Our starting design was a 66-residue minibinder, set against a WH2 domain-containing protein from Megasphaera.

The target sequence, which may be one domain of that protein: MSYRTVLALNFDAERLRLLKHVSLISKAAVRAVTEEEKDETVGKLLGLSEDEIKEIAALAQESEEGVAIPEDAKPVTKEAIVLCGFDRSAAGELLEAIKRGKLKHVPLKAMLTPNNISWTLRTVLYELNEEHEQFKKMGSK

The starting binder: PSEEETMAMIERFHELEALLPKLAAEMEKMKGSKSRAAQDLRLLYLNSLVEKVRLKNRLEEIRRAQ

Here is the predicted structure of the unmutated complex.
């Protein structure tokens, strides 16, 4: 059983199948996150207890609370992956395989961190989308 | 899972049990540091802890299925 997990958000069935195939290079299992599961924390989806989540979150260098999602925020529908159990080298290898394969691109990507393990997946999606939109605006200058 | 696969899971679990205190000690030496080495160490600790928990849960599932 692989202990690397790719949490997959907003993938349709065909794209999920492709993600499962490419993730074999990293010996990673793909877990499709349901709409309801977006309100669970990353750590909870990985099977961690609340105490374990708190222990890991305490490793964060800065106290960084996720921004409260505005009531009028549009749902994020972009594909997203959260890489759990990956070091930087393994993450780079997977992302390169995605680029070279049939998936080509996944717009929102994060690694599991002490900062985000206690966030809900909905918060992770919102923050990643905000970063994505900021990069696009910077490029328009 | 095969008997060999189960034994490998148990061995890995014990490796992680021995590793985590050593990583915690190294992290204490780098407490407060924002260096890449400190960040890599914290990532390794996080990944090791998650792996250990998931191995424990998997081994419990295997025992229950028998």
């Amino acid at each position: 059983m692989s202990y690397r997990t790719v949490l997959a958000l907003n993938f349709d069935a065909e794209r999920l199948r492709l993600l499962k195939h490419v993730s074999l290079i990293s010996k990673a299992a793909v877990r499709a996150v349901t709409e309801e599961e977006k309100d669970e924390t990353v750590g909870k989806l990985l099977g961690l207890s609340e105490d374990e989540i708190k222990e890991i979150a305490a490793l964060a260098q800065e106290s960084e609370e996720g921004v409260a999602i505005p009531e009028d925020a549009k749902p994020v529908t972009k594909e997203a992956i959260v890489l759990c159990g990956f070091d930087r080298s393994a993450a780079g290898e997977l992302l390169e395989a995605i680029k070279r394969g049939k998936l080509k691109h996944v717009p929102l990507k994060a690694m599991l961190t002490p900062n985000n393990i206690s966030w809900t997946l909905r918060t992770v999606l919102y923050e990643l989308n905000e970063e994505h939109e900021q990069f696009k605006k910077m490029g328009s200058k | 899972p095969s008997e060999e696969e189960t034994m490998a899971m148990i061995e890995r679990f014990h490796e992680l049990e021995a590793l985590l205190p050593k990583l915690a000690a190294e992290m204490e030496k780098m407490k407060g540091s924002k260096s890449r080495a400190a960040q890599d160490l914290r990532l390794l600790y996080l990944n090791s802890l998650v792996e250990k928990v998931r191995l424990k849960n998997r081994l419990e599932e295997i025992r229950r299925a028998q």

Structures and outcomes alike were computed, so every effect on binding here is a prediction rather than a measurement.

The binder met the target mainly through its second helix. Toward one end, binder Leu43 and Asn47 lay by the target's loop around Phe86. In the middle, binder Leu46 rested on target Leu112 and Thr113, while binder Tyr45, Leu49 and Val53 lined a target helix bearing Leu59, Ile56 and Glu52. Farther along, binder Glu51, Arg54 and Leu55 gathered around target Tyr3.

## Design 1: position 58

We begin with binder Arg58 to Trp, which left predicted affinity about where it was. The arginine, in the second helix, had no consistent partner on the target. The tryptophan reached target Met1, as did binder Met9, while binder Leu55 left target Tyr3. Covering a probably flexible chain end seemed to be worth little, and the starting design remained the running best.

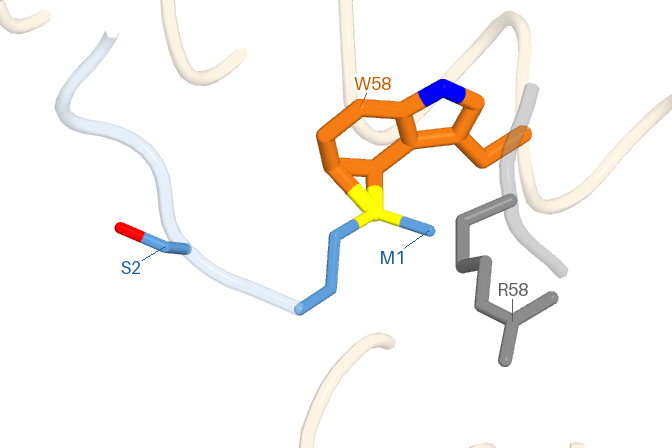
Arg58 to Trp near target Met1 and Ser2, with the old side chain in gray, the new one in orange and target residues in blue. Only one of the repeated predictions is pictured each time, with dashes for its possible hydrogen bonds; the text goes by what most predictions agree on, which may be fewer bonds.

## Design 2: position 50

Binder Val50 to Ala gave a poorer predicted binder. The valine had made light contact with target Leu48, Ile56 and Leu112; the alanine only grazed Leu48, and binder Leu55 lost target Tyr3. Even a loosely fitting side chain can fill useful space among hydrophobic residues, and shortening this one probably left a gap. Valine stayed.

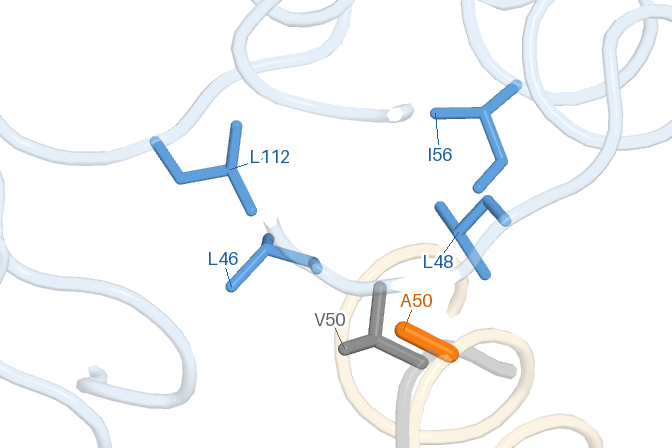
Val50 to Ala, with target Leu46, Leu48, Ile56 and Leu112.

## Design 3: position 46

With binder Leu46 to Met, predicted affinity increased greatly. The methionine kept the leucine's contacts with target Leu112 and Thr113 and added Ile56 and Pro114, while binder Leu49 gained target Glu55. Methionine is longer than leucine, unbranched and flexible, which plausibly let it follow this largely nonpolar surface between the target's helix and loop. This design became the running best.

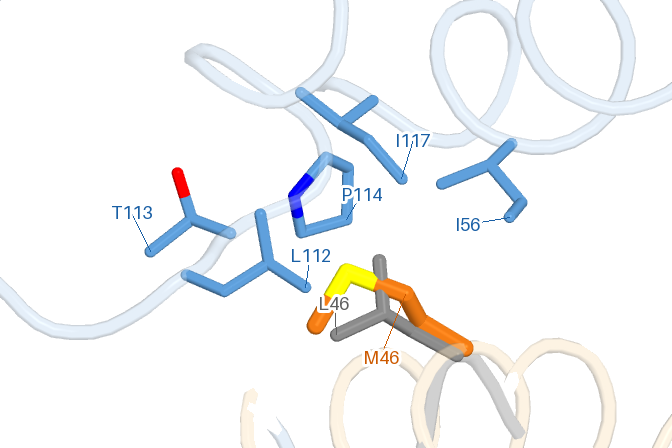
Leu46 to Met, with target Ile56, Leu112, Thr113, Pro114 and Ile117.

## Design 4: position 53

On that background, binder Val53 to Tyr was superior by the score. The valine had sat against target Leu48 and Glu52. The tyrosine lay along Glu52 and Glu55 and formed a hydrogen bond with Glu55. Nearby, binder Met46 gained target Leu59, Leu43 gained target Asp87, and Val50 shifted from target Leu48 to Ile56.

A tyrosine ring can cover the nonpolar stems of glutamates while its hydroxyl meets a carboxylate, and that combination may explain the gain. The running best now carried Met46 and Tyr53.

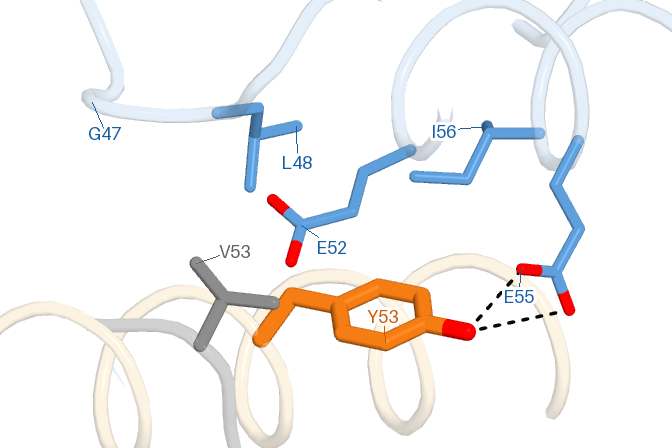
Val53 to Tyr, with target Gly47, Leu48, Glu52, Glu55 and Ile56.

## Design 5: position 47

Binder Asn47 to Glu made little difference to the prediction. The asparagine touched target Gly85 and hydrogen-bonded to the backbone of Phe86. The glutamate also touched Gly85 and bonded to that residue's backbone instead. One link to the loop apparently substituted for another, and Asn47 was retained.

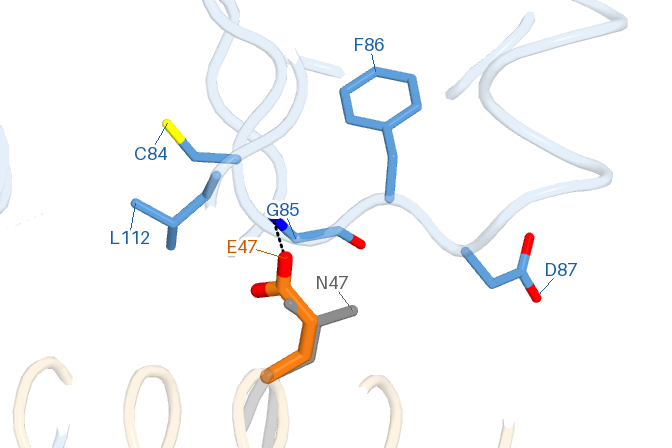
Asn47 to Glu beside target Cys84, Gly85, Phe86, Asp87 and Leu112.

## Design 6: position 43

Predicted affinity held steady with binder Leu43 to Val. The leucine had rested against target Asp87 and Met111, whereas the shorter valine just brushed Phe86 and Asp87. Those leucine contacts therefore seemed to contribute little, though the running best kept them.

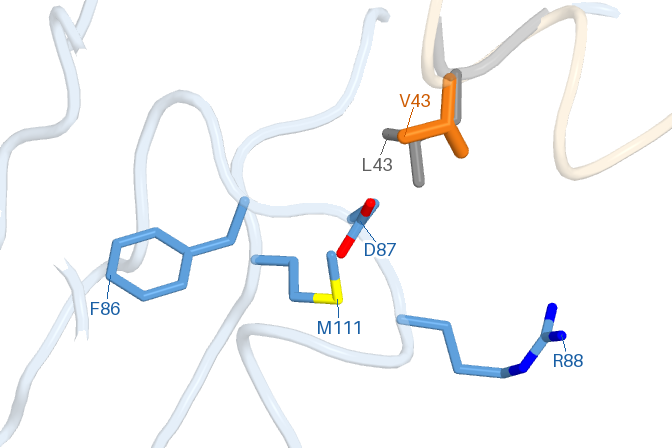
Leu43 to Val, with target Phe86, Asp87, Arg88 and Met111.

## Design 7: position 54

Binder Arg54 to Ser was expected to hurt. The arginine had lain against target Tyr3 and Leu46, with hydrogen bonds to Thr5 and the backbone of target Leu46. Serine made only faint contact with target Leu46 and Leu48. Binder Met46, Leu49 and Val50 also each lost a contact with the target's helix. Arginine's long stem and polar tip probably made an anchor that serine was too short to replace, and Arg54 stayed.

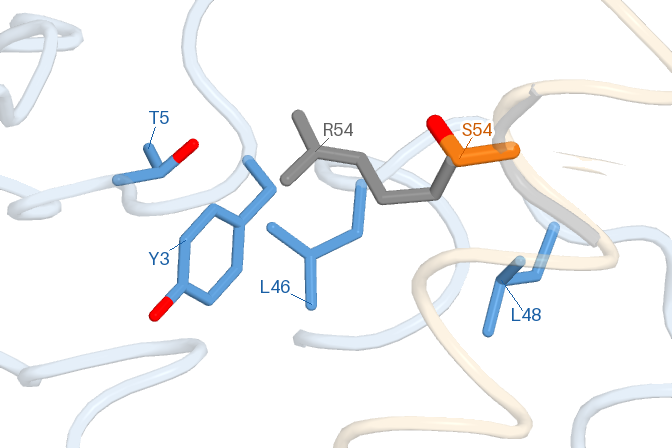
Arg54 to Ser, with target Tyr3, Thr5, Leu46 and Leu48.

## Design 8: position 51

Binder Glu51 to His scored level with the running best. The glutamate had contacted target Ser2 and Tyr3; the histidine kept only Tyr3, and binder Val50 picked up target Leu48. A negative charge did not appear necessary here, but the mutation was not carried forward.

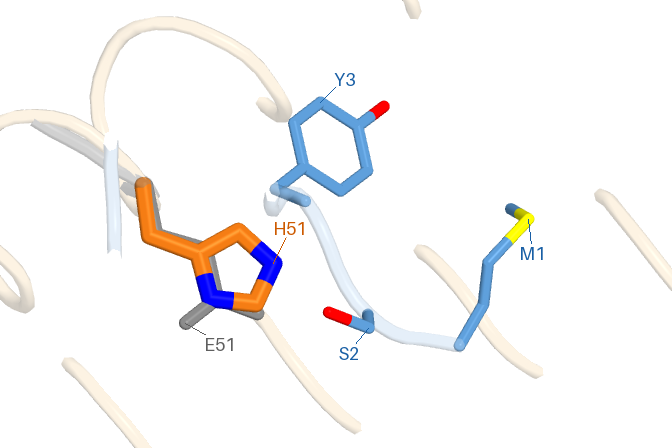
Glu51 to His near target Met1, Ser2 and Tyr3.

## Design 9: position 53

Predicted affinity decreased with binder Tyr53 to Lys. The lysine formed a salt bridge with target Glu52 and touched Gly47 and Leu48, but gave up both the contact and the hydrogen bond with Glu55. Binder Val50 moved from target Ile56 to target Leu46 and Leu48, while binder Met46 lost target Leu59 and binder Leu49 lost target Glu55.

Pairing opposite charges looks attractive, but an exposed salt bridge competes with water. Tyrosine's advantage over both valine and lysine suggests that reaching Glu55 with a broad, polar-tipped ring mattered more. Tyr53 remained.

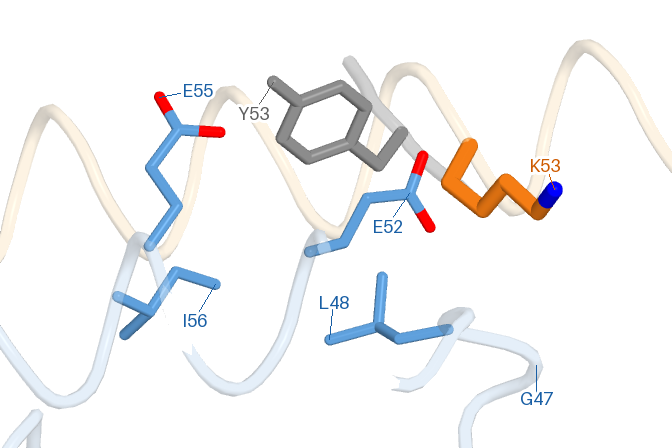
Tyr53 to Lys, with target Gly47, Leu48, Glu52, Glu55 and Ile56.

## Design 10: position 51

Binder Glu51 to Val produced a far poorer predicted binder. In place of the glutamate's contacts with target Ser2 and Tyr3, the valine only skimmed Tyr3 and Gly85. Binder Leu43 lost target Asp87, although binder Arg42 gained a hydrogen bond to target Gln61 and binder Asn47 drew closer to target Gly85 and Phe86. These shifts do not explain so large a drop. Valine branches close to the backbone and may have fitted awkwardly at this point in the helix. The mutation was dropped.

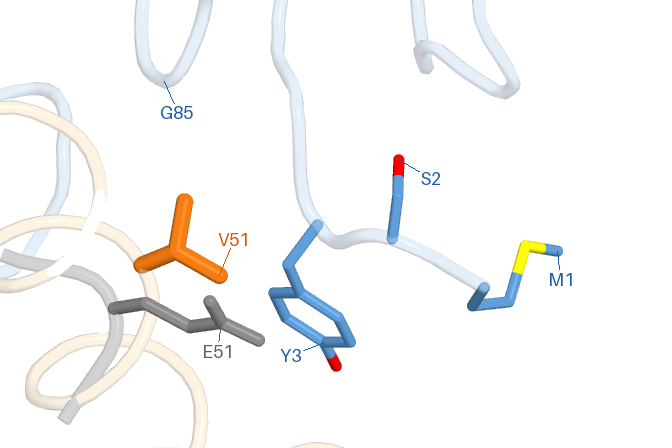
Glu51 to Val, with target Met1, Ser2, Tyr3 and Gly85.

## Design 11: position 51

Binder Glu51 to Gly was expected neither to help nor to hurt. With no side chain, the position lost target Ser2 and Tyr3 and found no other lasting partner. So valine's penalty was unlikely to come from missing glutamate contacts, or simply from a weaker helix, since glycine is also a poor helix former. Valine's own shape remains a possible cause. The running best kept Glu51.

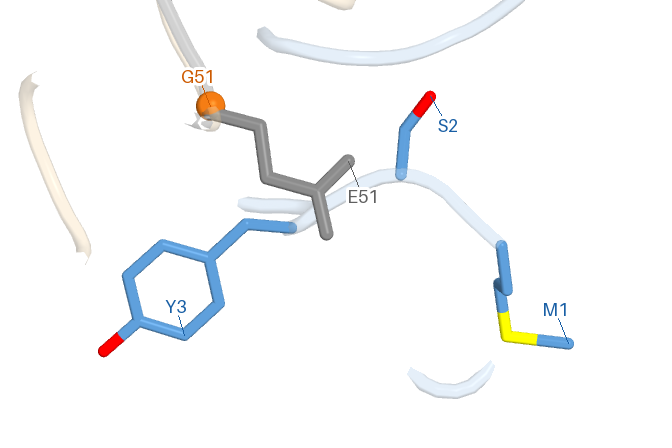
Glu51 to Gly near target Met1, Ser2 and Tyr3.

## Design 12: position 47

The score hardly moved for binder Asn47 to Arg. The arginine stretched along target Gly85, Phe86 and Asp87 without the asparagine's backbone hydrogen bond, and binder Leu43 lost target Asp87. With neutral, acidic and basic residues faring alike, this position appeared indifferent to charge. Asparagine stayed.

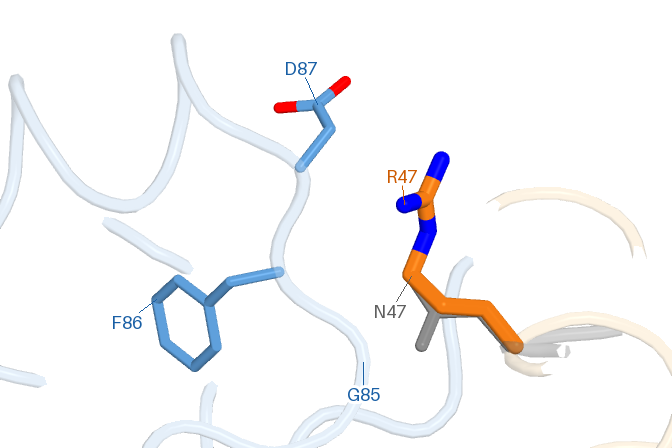
Asn47 to Arg beside target Gly85, Phe86 and Asp87.

## Design 13: position 12

In the binder's first helix, Arg12 to Glu gave a comparable predicted binder. Both side chains touched target Met1, but only the arginine hydrogen-bonded to its backbone. That bond, at the very tip of the target chain, seemed dispensable. The running best was unchanged.

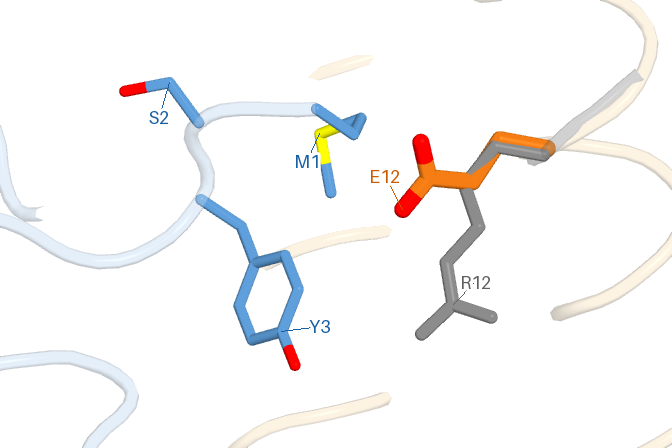
Arg12 to Glu near target Met1, Ser2 and Tyr3.

## Design 14: position 49

Back in the second helix, binder Leu49 to Ile left predicted affinity much the same. The isoleucine kept target Ile56 but lost the leucine's contact with Glu55, and binder Met46 slipped off target Leu59. Either hydrophobic shape was apparently adequate beside Ile56, and leucine was kept.

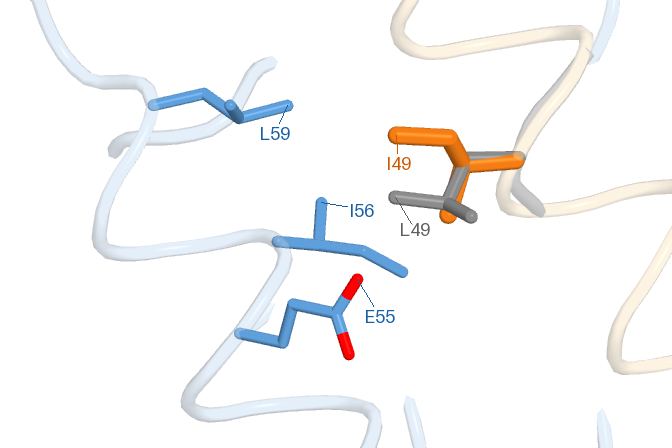
Leu49 to Ile, with target Glu55, Ile56 and Leu59.

## Design 15: position 42

Binder Arg42 to Glu was neither superior nor inferior by the score. The arginine had leaned on target Gln61, which the glutamate scarcely reached, and binder Met46 again lost target Leu59. Tolerance of a charge reversal suggests a peripheral role for this position. Arg42 remained.

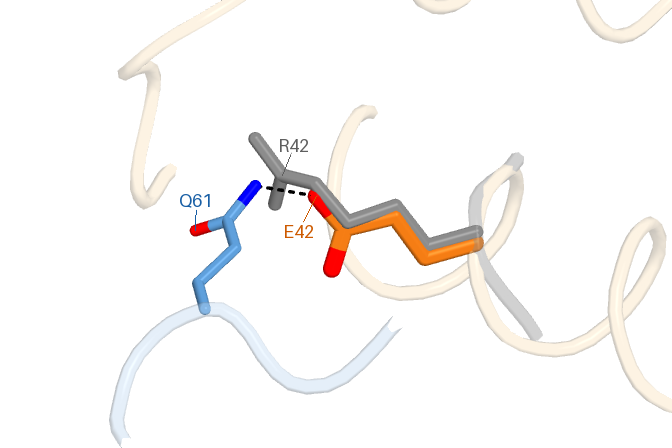
Arg42 to Glu beside target Gln61.

## Design 16: position 57

For binder Asn57 to His, predicted affinity was essentially unchanged. The asparagine had hydrogen-bonded to target Glu52 and the backbone of Gly47; the histidine lay against Glu52 and kept only that bond. Binder Lys56 lost its salt bridge to target Glu52, Met46 lost target Leu59, Val50 traded target Ile56 for Leu48, and binder Leu55 gained target Tyr3. These changes may have been minor or may have offset one another. The mutation was not adopted.

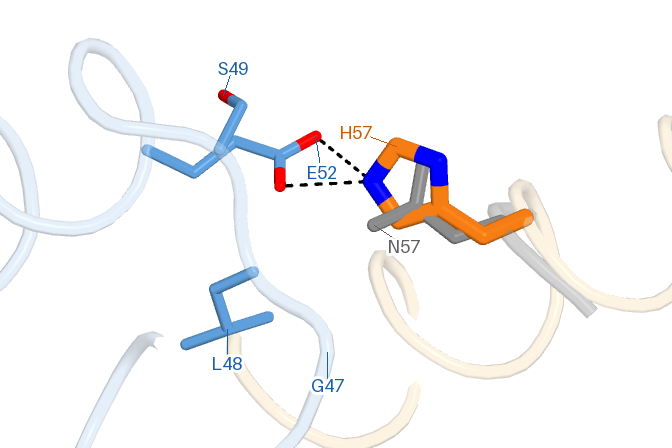
Asn57 to His, with target Gly47, Leu48, Ser49 and Glu52.

## Design 17: position 43

Binder Leu43 to Ile also matched the running best in predicted affinity. Like valine, the isoleucine gave up close contact with target Asp87 and Met111 and only brushed Phe86 and Asp87. Binder Met46 lost target Leu59 as well. This reinforced the inference that a snug fit at position 43 was optional, and leucine stayed.

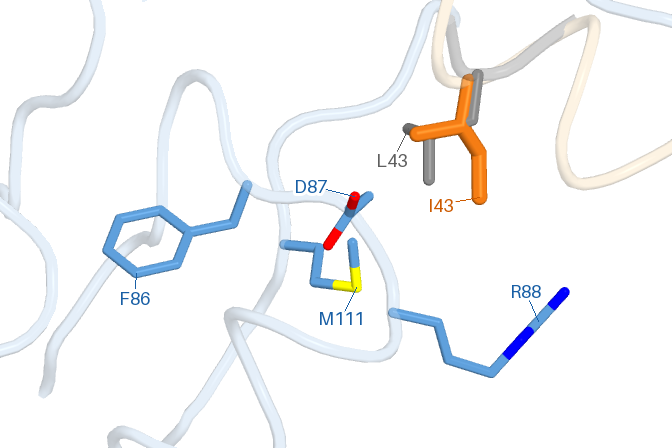
Leu43 to Ile, with target Phe86, Asp87, Arg88 and Met111.

## The overall best

The best was design 4, carrying Leu46 to Met and Val53 to Tyr. It was a far better predicted binder than the start, and its interface was modelled with confidence.

Its sequence: PSEEETMAMIERFHELEALLPKLAAEMEKMKGSKSRAAQDLRLLYMNSLVEKYRLKNRLEEIRRAQ

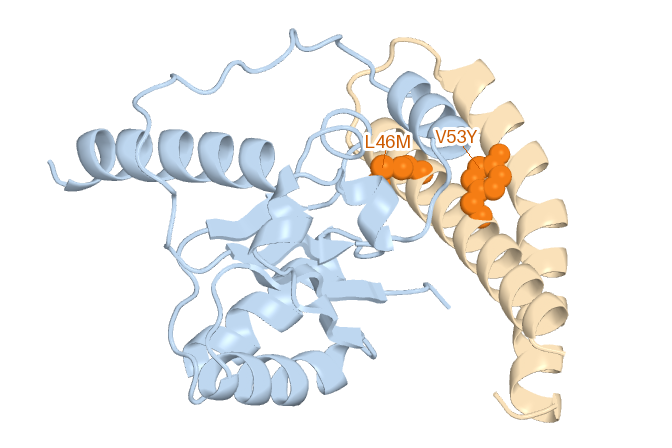
The whole final complex, with the target in pale blue, the binder in pale orange and the side chains at binder positions 46 and 53 as orange spheres.

So what does this target want? The predictions favor a helix anchored at binder positions 46, 50, 53 and 54. Position 46 does best with a long, flexible hydrophobic side chain, methionine, spanning target Ile56 and the stretch from Leu112 to Pro114. Position 50 needs more nonpolar bulk than alanine, which valine supplies beside target Ile56 and Leu112. At 53 the preference is for tyrosine, covering target Glu52 and hydrogen-bonding to Glu55. At 54 it is for arginine, long enough to lie against target Tyr3 and bond to Thr5 and the backbone of target Leu46.

Binder positions 12, 42, 43, 47, 49, 57 and 58 tolerated the mutations tried, and 51 accepted histidine or glycine. The predictions argue against shrinking 50 or 54, against trading the tyrosine at 53 for a lysine salt bridge, and most strongly against valine at 51.